# Minibinder variants against the BFN domain-containing protein

The target is the BFN domain-containing protein from Thermoproteota.

Target sequence: MPPPRSSDVLLEARSVTAMVMPNPPHIPVIVLELEDGREFTLYNVPFEIVQALNRLEENSAPMQERRETVFDVLADLRSLIEELGRHLEQVVIDEIDYSTFLYTAKASFNLGGLYMIRRMVPSHAIFLARLFKKPIYVSKRLVDEQEMYERSSSEEGGEEDEDVEP

Starting binder sequence, the first parent sequence: NSEDLPPHYLLGEGGDPPTLEQIEMPIEAHKKLLAKTKDPEDREILEDLIAKHEEGYREKAAREAQ

Structure prediction before any mutation:
Amino acid sequence: MPPPRSSDVLLEARSVTAMVMPNPPHIPVIVLELEDGREFTLYNVPFEIVQALNRLEENSAPMQERRETVFDVLADLRSLIEELGRHLEQVVIDEIDYSTFLYTAKASFNLGGLYMIRRMVPSHAIFLARLFKKPIYVSKRLVDEQEMYERSSSEEGGEEDEDVEP
Amino acid sequence: NSEDLPPHYLLGEGGDPPTLEQIEMPIEAHKKLLAKTKDPEDREILEDLIAKHEEGYREKAAREAQ
Repeated sequence: MPPPRSSDVLLEARSVTAMVMPNPPHIPVIVLELEDGREFTLYNVPFEIVQALNRLEENSAPMQERRETVFDVLADLRSLIEELGRHLEQVVIDEIDYSTFLYTAKASFNLGGLYMIRRMVPSHAIFLARLFKKPIYVSKRLVDEQEMYERSSSEEGGEEDEDVEP
Repeated sequence: NSEDLPPHYLLGEGGDPPTLEQIEMPIEAHKKLLAKTKDPEDREILEDLIAKHEEGYREKAAREAQ
């Protein structure tokens, strides 16, 4: 049985960039470049996932802690959990809580024709998808909404002439 | 200080829970944007987004009153 279809149009991520923003307060983020050319950003992701994702991609990592996290261990021992990867089909970010501004991702697992959906912290789901090389999607609605936040934030921060004139 | 940041920096996974002001701020910003938005699809997105955040505001305000 195929995974439940999202009620939204989905946009696939073409790239995943995990980084610490260069300007203060140096927020750790994950930026998804989507198939329609737009970006979708997750703010305040765990720094250790930024490091782990950069290690998976063999990119330079921001300031490196000598002690490993569980993400580092999973990456090194991927062969022992390869069965998990075979069951993971996709990760979809399609949910936000409008009182907390927190996104939720859904990881879809195919367990022999039975689908299991796990609601996950998006950065954790993204890590699994990258570890096992599975597609990541964002609902078009969330991308549209985030764009509106960005537009309205420019308005709020910018000194522009704003009239209701056509 | 996280309270001085643009509201969209709250979109994600962590940080301190938003204050009622931090929820209210994007509502006002979206309303201003809606007033100058002509595209019907963008207007619908903004109207729905405003309504959802207004509900989020009411939910948090109710929790804090307890």

Every structure and every change in binding reported here is a computed prediction, not a measurement.

## 1. Ile45→Val

Ile45 sits on the binder's helix 2 and packs against Asp144 and Met148 of a target helix. The edit trims one carbon from a greasy side chain.

Computed Ile45→Val vs. the parent sequence: predicted flat for binding. Val45 keeps both contacts and also reaches the target's Glu145. The likely reason is that valine is nearly the same size and just as greasy. The parent sequence stays as it is.

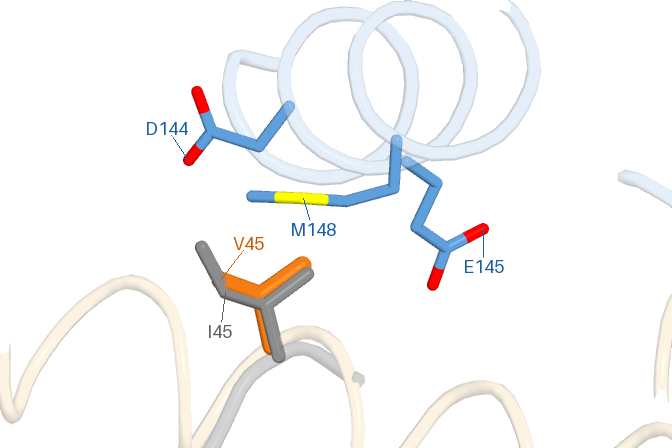
Close-up of Ile45→Val, with the old side chain in gray, the new one in orange and the target's Asp144, Glu145 and Met148 in blue. Dashes in these pictures mark polar contacts in a single prediction; a bond that most other predictions lack is treated as absent in the text.

## 2. Leu10→Ile

Leu10 lies in the binder's N-terminal loop and rests on the target's Phe101, a strand residue.

The predicted grip of the Leu10→Ile variant on the target neither tightens nor loosens. Ile10 still rests on Phe101, as might be expected from an isomer of leucine. Nearby, Tyr9 loses Met21 and Tyr43 and Leu11 loses Gln146, while the binder's Arg63 gains a hydrogen bond to Ser99. The parent sequence is unchanged.

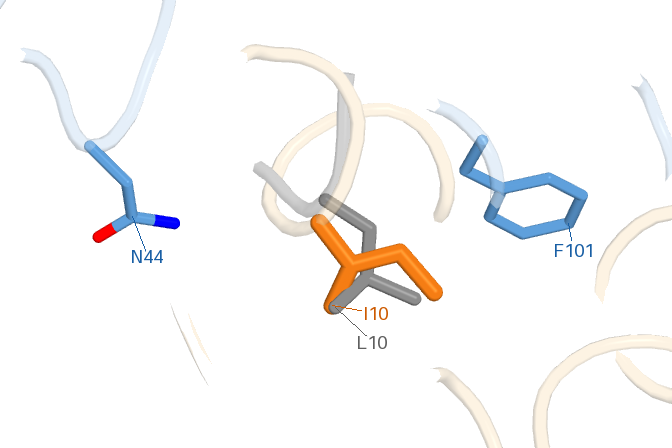
Close-up of Leu10→Ile, with the target's Asn44 and Phe101.

## 3. Ala35→Lys

Ala35 is on helix 1 and has no lasting contact with the target. The edit puts a long, positively charged side chain there.

Shown here is the binder carrying Ala35→Lys, which is predicted to match the parent sequence in binding the target. Lys35 finds no stable partner either, which probably explains the flat result. Pro26 loses its contact with Tyr149, at no visible predicted cost. The edit is not carried forward.

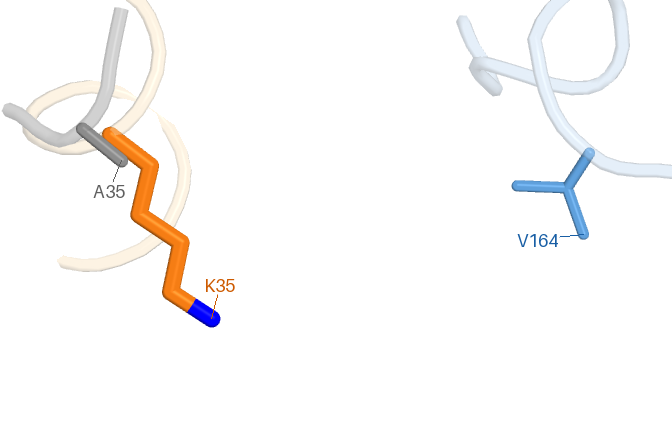
Close-up of Ala35→Lys, with the target's Val164.

## 4. Met25→Ala + His53→Ile

Met25, on helix 1, makes no steady contact with the target. His53, on helix 2, packs on the target's Tyr98, Phe101 and Tyr149, and its side chain hydrogen-bonds to Tyr149 and to the backbone of Tyr98.

Mutant Met25→Ala + His53→Ile; the target binding is predicted to be enhanced. Ile53 gives up both hydrogen bonds and Tyr98 but stays packed on Phe101 and Tyr149. A greasy side chain may simply suit these two aromatic rings better than a polar one. Ala25 still touches nothing, yet the edits come together, so the gain can't be assigned to either. Both are carried forward into the new parent sequence.

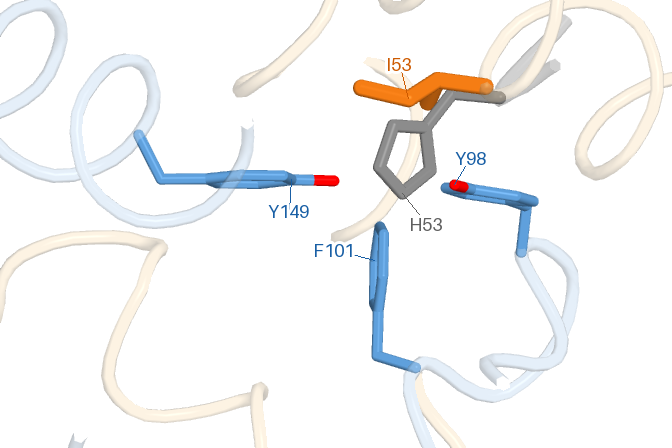
Close-up of His53→Ile, with the target's Tyr98, Phe101 and Tyr149.

## 5. Pro18→Phe + Gly56→Pro

Pro18, in the loop before helix 1, packs on the target's Thr100. Gly56, on helix 2, only grazes Tyr98 and Ser99.

Summary for Pro18→Phe + Gly56→Pro: a large predicted setback. The model no longer places the binder reliably on this site, so no new contacts can be read. Proline tends to disrupt a helix, which makes Gly56→Pro a plausible culprit, but the bulkier Phe18 could matter too and nothing here separates them. The parent sequence from variant 4 stays.

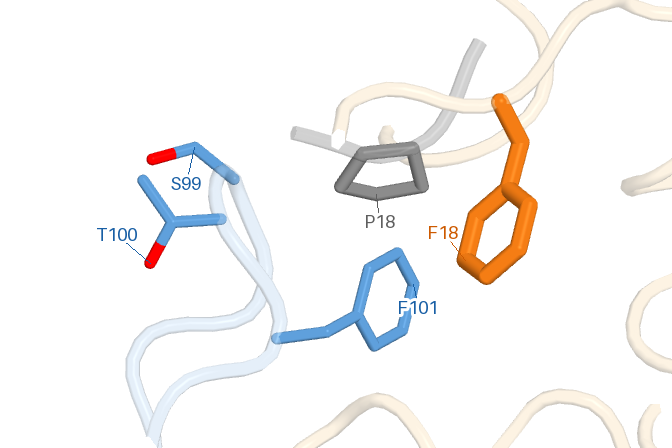
Close-up of Pro18→Phe, with the target's Ser99, Thr100 and Phe101.

## 6. Leu11→Ala + Lys32→Ile

Leu11, in the N-terminal loop, pairs backbone to backbone with the target's Tyr43 and packs on Phe101, Tyr103 and Tyr149. Lys32, on helix 1, lies loosely near Glu156 and Glu159.

Computed Leu11→Ala + Lys32→Ile vs. the parent sequence: predicted flat for binding. Ala11 retains only Tyr103, and Ile32 has no steady contact. His8 also loses its hydrogen bond to Ser153, and Ile23 its contact with Ser99. With so much contact gone, the contacts don't explain the flat result. Neither edit is kept.

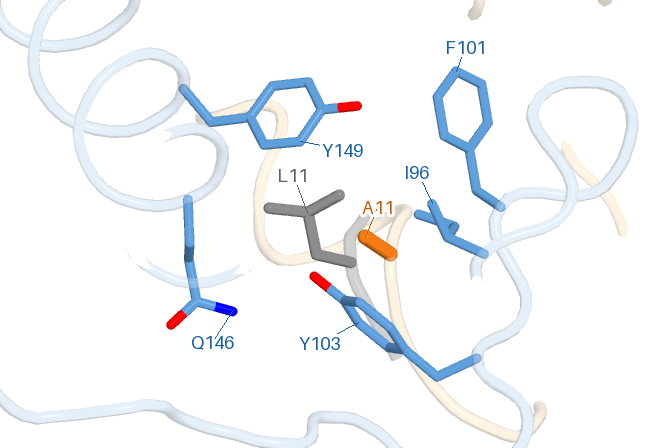
Close-up of Leu11→Ala, with the target's Ile96, Phe101, Tyr103, Gln146 and Tyr149.

## 7. Leu10→Ala + Ile53→Leu

Leu10 again rests on Phe101 from the loop, while Ile53 packs on Phe101 and Tyr149 from helix 2.

The predicted grip of the Leu10→Ala + Ile53→Leu variant neither tightens nor loosens. Both new side chains hold the same target residues as before, though His8 loses its hydrogen bond to Ser153. The likely reason is that both replacements remain nonpolar against the aromatic surface. The parent sequence stands.

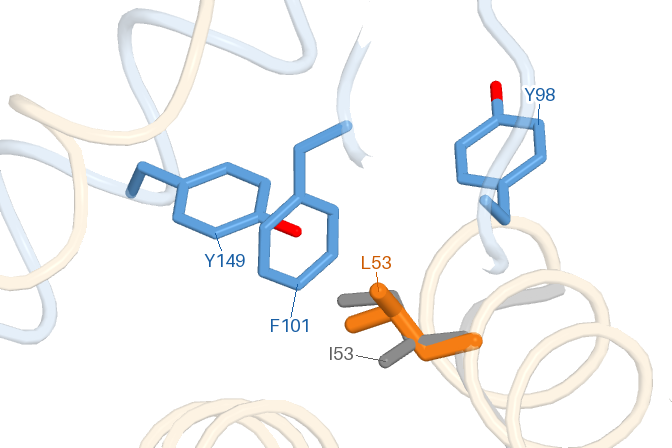
Close-up of Ile53→Leu, with the target's Tyr98, Phe101 and Tyr149.

## 8. Ala29→Ser + Leu33→Phe

Both residues are on helix 1. Ala29 packs on the target's Ser152, and Leu33 on Arg151 and Ser152.

Shown here is the binder carrying Ala29→Ser + Leu33→Phe, which is predicted to match the parent sequence in binding the target. Ser29 swaps its packing for a hydrogen bond to Glu156, and Phe33 adds Glu155 to its old contacts. Elsewhere, His8 loses its hydrogen bond to Ser153, and the binder's Glu41 comes near Asp144, a like charge. Gains and losses may roughly cancel. Neither edit is kept.

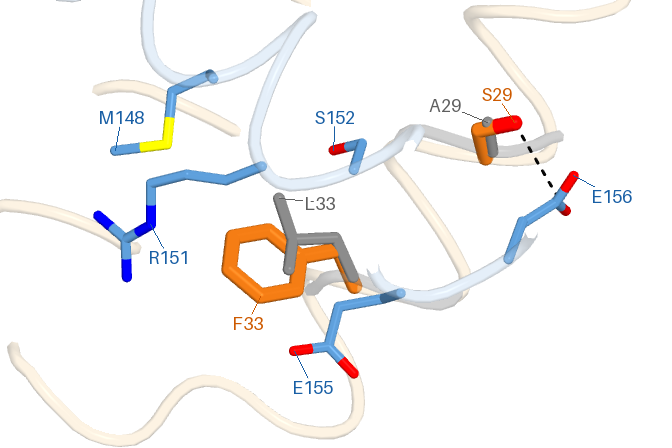
Close-up of Ala29→Ser and Leu33→Phe, with the target's Met148, Arg151, Ser152, Glu155 and Glu156.

## 9. Ala29→Ile + Lys60→Tyr

Ala29 packs on the target's Ser152. Lys60, toward the end of helix 2, lightly brushes Ser99.

Mutant Ala29→Ile + Lys60→Tyr; the target binding is predicted to be greatly diminished. Yet Ile29 still packs on Ser152 and Tyr60 still brushes Ser99. Leu11 gains Gln146, and Ile23 loses Ser99. These small shifts don't explain so large a drop, and the two edits can't be told apart. The parent sequence stays.

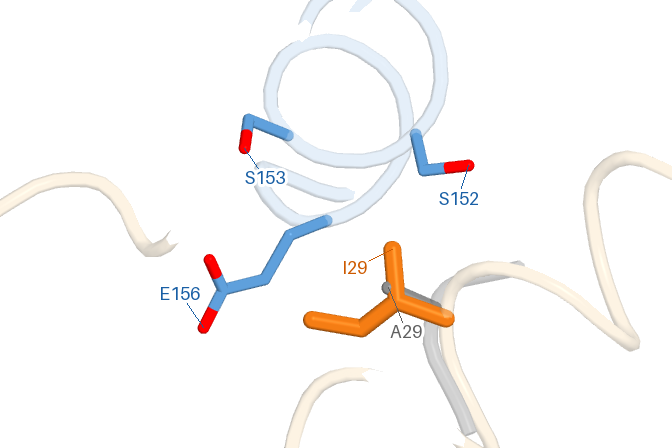
Close-up of Ala29→Ile, with the target's Ser152, Ser153 and Glu156.

## 10. Pro26→Val

Pro26, near the start of helix 1, packs on the target's Phe101 and Tyr149, the same two rings that Ile53 covers.

Summary for Pro26→Val: a predicted improvement. Val26 keeps both rings. Leu11 gains Gln146, while Ile23 loses Ser99. Valine is a compact, greasy side chain that suits this aromatic patch, but proline made the same contacts, so they don't fully account for the gain. The edit stands alone and gets the credit. Val26 joins Ala25 and Ile53 in the new parent sequence.

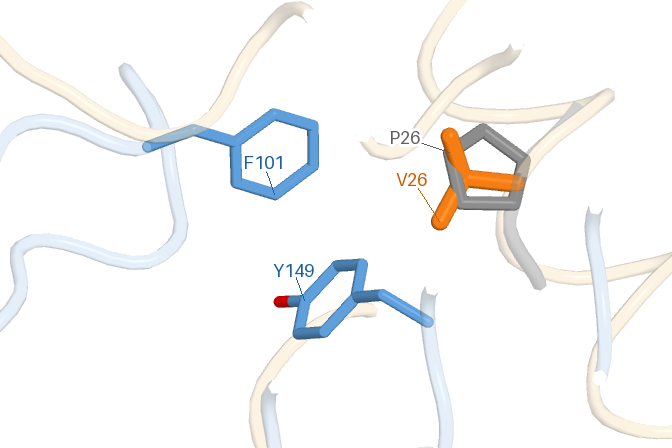
Close-up of Pro26→Val, with the target's Phe101 and Tyr149.

## 11. His8→Phe + Tyr9→Phe

These neighbors sit in the N-terminal loop. His8 packs on the target's Tyr43, Tyr149, Glu150 and Ser153, with hydrogen bonds to Ser153. Tyr9 packs on Met21, Ile27 and Tyr43, and its backbone hydrogen-bonds to Asn44.

Computed His8→Phe + Tyr9→Phe vs. the parent sequence: predicted flat for binding. Neither phenylalanine keeps a steady contact with the target. Why such a loss costs nothing in the prediction is not clear from the contacts. The edits are dropped.

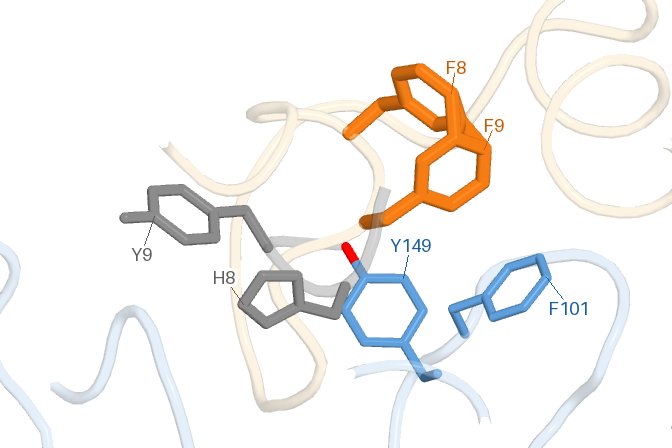
Close-up of His8→Phe and Tyr9→Phe, the old binder laid onto the new pose, with the target's Phe101 and Tyr149.

## 12. Ile45→Met + Ile53→Phe

Both residues are on helix 2. Ile45 packs on the target's Asp144 and Met148, and Ile53 on Phe101 and Tyr149.

The predicted grip of the Ile45→Met + Ile53→Phe variant neither tightens nor loosens. Met45 holds the same pair, and Phe53 adds Tyr98. Against that, His8 loses its hydrogen bond to Ser153, and His30 its contact with Met148. Both positions stay greasy, which probably preserves the fit. The parent sequence is unchanged.

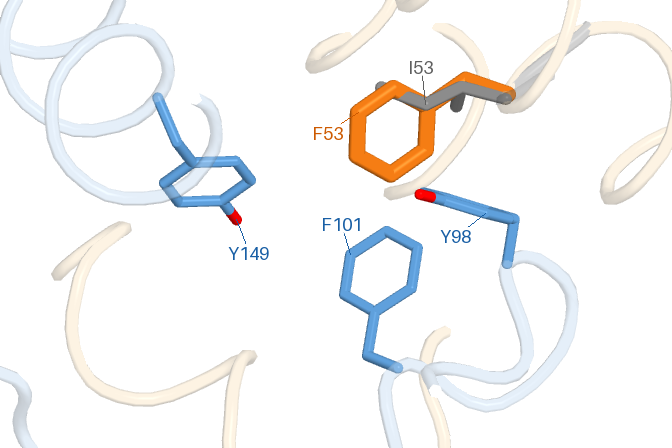
Close-up of Ile53→Phe, with the target's Tyr98, Phe101 and Tyr149.

## 13. Val26→Phe + His30→Tyr

On helix 1, Val26 packs on the target's Phe101 and Tyr149, and His30 on Met148, Tyr149 and Ser152.

Shown here is the binder carrying Val26→Phe + His30→Tyr, which is predicted to underperform the parent sequence in binding the target. Phe26 loses Tyr149 and Tyr30 loses Met148, while Ile23 lets go of Phe101. Two larger side chains may be crowding this face of the helix, though which one does the harm is unknown. Neither is kept.

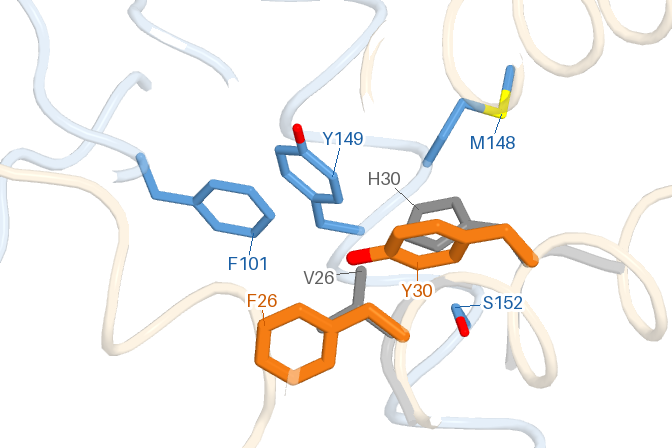
Close-up of Val26→Phe and His30→Tyr, with the target's Phe101, Met148, Tyr149 and Ser152.

## 14. Leu49→Asp

Leu49, midway along helix 2, packs on the target's Tyr98, Glu145 and Tyr149.

Mutant Leu49→Asp; the target binding is predicted to be greatly diminished. The binder no longer settles dependably on the site. The edit stands alone, so the loss belongs to it. The likely reason is that a charged side chain is a poor substitute for a greasy one between tyrosines, with the acidic Glu145 close by.

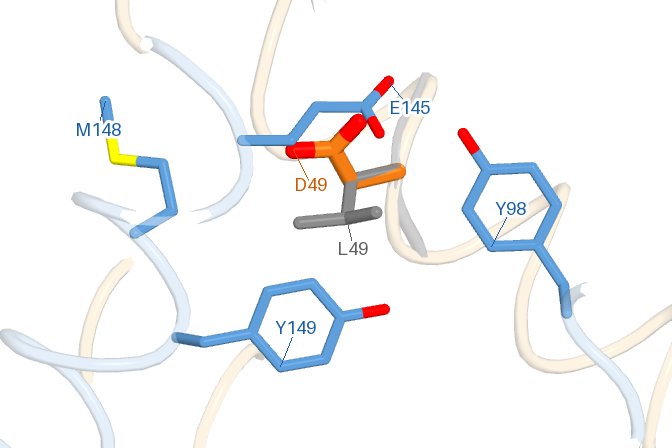
Close-up of Leu49→Asp, the variant laid onto the earlier design's pose, with the target's Tyr98, Glu145, Met148 and Tyr149.

## 15. Ala29→His

Ala29, on helix 1, now makes only slight contact with the target's Ser152.

Summary for Ala29→His: a predicted neutral change. His29 touches Ser152 just as lightly, so the larger ring seems to add little at this edge of the interface. The parent sequence stays.

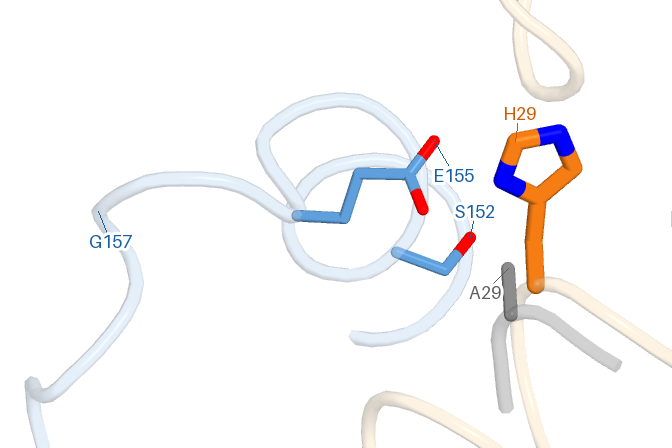
Close-up of Ala29→His, with the target's Ser152, Glu155 and Gly157.

## 16. Tyr9→Asp + Leu11→Ser

Tyr9 packs on the target's Met21, Ile27 and Tyr43, with a backbone hydrogen bond to Asn44. Leu11 pairs with the backbone of Tyr43 and packs on Phe101, Tyr103, Gln146 and Tyr149.

Computed Tyr9→Asp + Leu11→Ser vs. the parent sequence: predicted flat for binding. Asp9 keeps only Tyr43. Ser11 touches Leu42, Tyr43 and Tyr103, and its side chain hydrogen-bonds to the backbone of Tyr43. That new bond may offset part of the lost greasy contact. The edits are not carried forward.

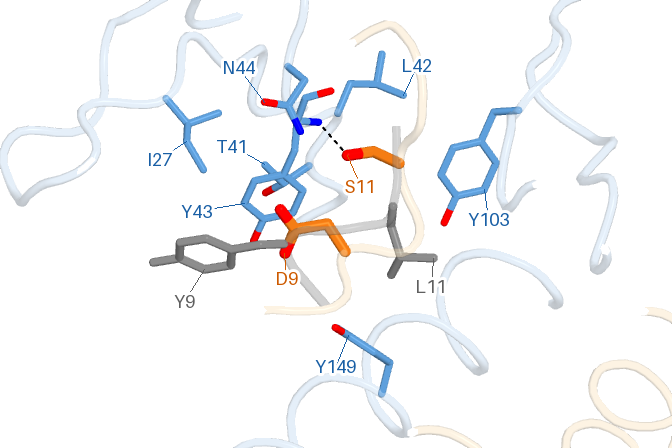
Close-up of Tyr9→Asp and Leu11→Ser, with the target's Ile27, Thr41, Leu42, Tyr43, Asn44, Tyr103 and Tyr149.

## 17. His8→Pro + Leu33→Glu

His8 packs on the target's Tyr43, Tyr149, Glu150 and Ser153 and hydrogen-bonds to Ser153. Leu33 packs on Arg151 and Ser152.

The predicted grip of the His8→Pro + Leu33→Glu variant neither tightens nor loosens. Pro8 keeps only Tyr43, while Glu33 holds both its old partners and forms a salt bridge with Arg151. This pairing of opposite charges may compensate for what the loop loses. The parent sequence stands.

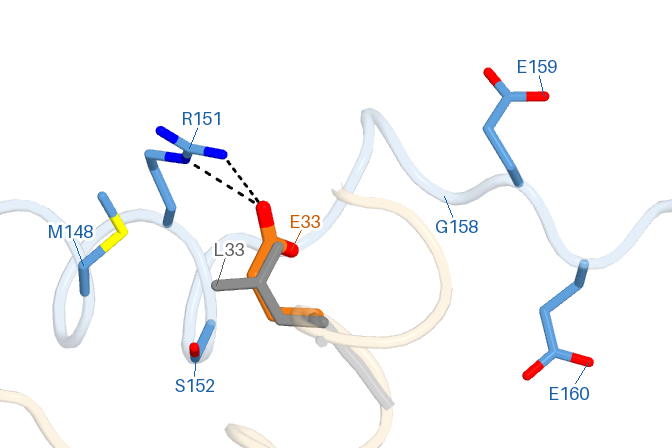
Close-up of Leu33→Glu, with the target's Met148, Arg151, Ser152, Gly158, Glu159 and Glu160.

## 18. Leu33→Ala + Leu49→Asn

Leu33 packs on the target's Arg151 and Ser152 from helix 1, and Leu49 on Tyr98, Glu145 and Tyr149 from helix 2.

Shown here is the binder carrying Leu33→Ala + Leu49→Asn, which is predicted to underperform the parent sequence by a wide margin in binding the target. Again the model finds no dependable placement. Asn49 is uncharged but polar, so loss of the greasy contact at 49 is a likely cause, though Ala33 may contribute.

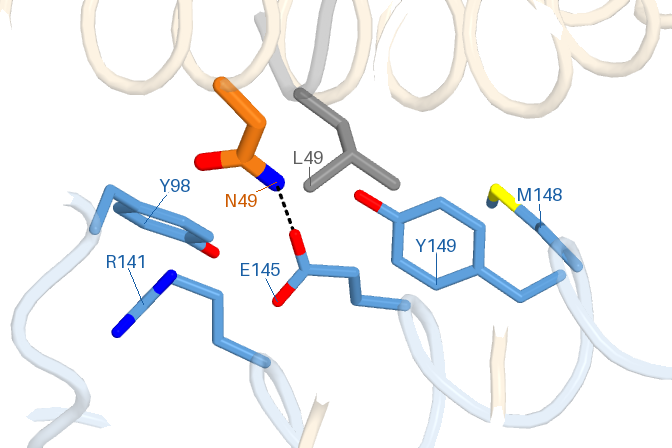
Close-up of Leu49→Asn, with the target's Tyr98, Arg141, Glu145, Met148 and Tyr149.

## 19. His30→Asn

His30, on helix 1, packs on the target's Met148, Tyr149 and Ser152.

Mutant His30→Asn; the target binding is predicted to be preserved. Asn30 stays near all three residues but touches them only lightly. The smaller polar side chain seems to be enough here. The edit is not adopted.

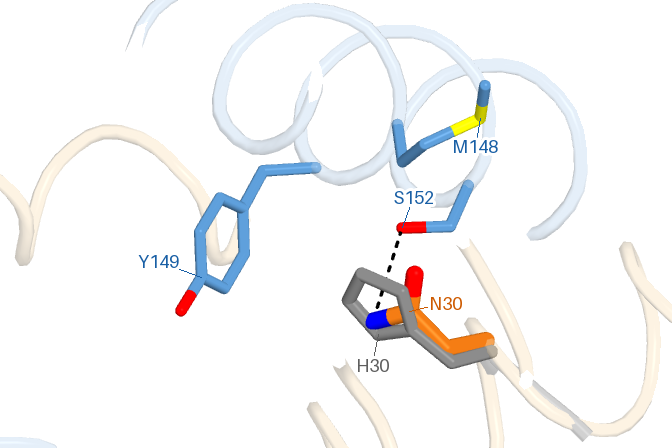
Close-up of His30→Asn, with the target's Met148, Tyr149 and Ser152.

## The best design

The best design is the parent sequence from variant 10, carrying Met25→Ala, His53→Ile and Pro26→Val. It is predicted to bind better than the starting binder.

Final binder sequence: NSEDLPPHYLLGEGGDPPTLEQIEAVIEAHKKLLAKTKDPEDREILEDLIAKIEEGYREKAAREAQ

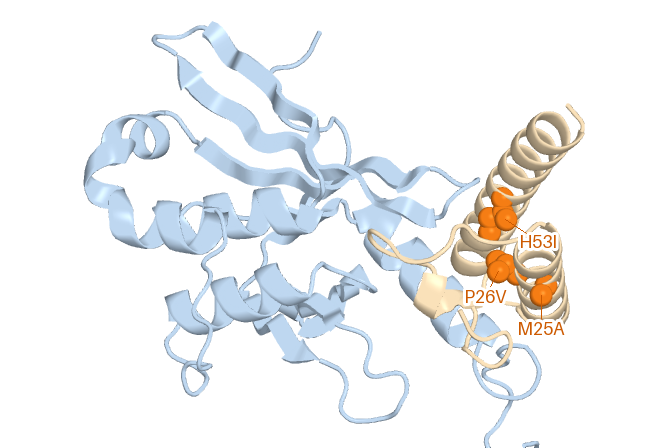
The whole final complex, with the target in pale blue, the binder in pale orange and the side chains that differ from the start as orange spheres.

## What this target wants from a binder

The predictions favor a greasy core facing the target's Tyr98, Phe101 and Tyr149. Position 49 is the most demanding: keep leucine there. Aspartate alone costs a great deal, and asparagine fails as well, though alongside Leu33→Ala. At 53, isoleucine arrives with a gain shared with Met25→Ala, and leucine and phenylalanine hold level in paired tests, so a nonpolar side chain is the sensible choice. At 26, valine beats proline, while phenylalanine appears only in a losing pair.

Around this core there is more freedom. Position 45 accepts valine, isoleucine or methionine, and position 10 tolerates leucine, isoleucine or alanine. Position 33 takes phenylalanine or glutamate in level pairs, the latter meeting Arg151. Position 30 accepts asparagine, while tyrosine there belongs to a losing pair.

In the loop, changes at 8, 9 and 11 come out level despite lost contacts, so a contact in the model is no proof that its side chain matters. The backbone pairing of Gly12 and Glu13 with the target strands, and the salt bridges from Asp42 to Arg151 and Lys52 to Glu145, are present in the final model but never tested by an edit; keeping them is the cautious choice.

What the predictions advise against is a polar or charged side chain at 49. They also give reason for caution with proline at 56 or phenylalanine at 18, and with isoleucine at 29 or tyrosine at 60, two pairs whose large losses remain unassigned.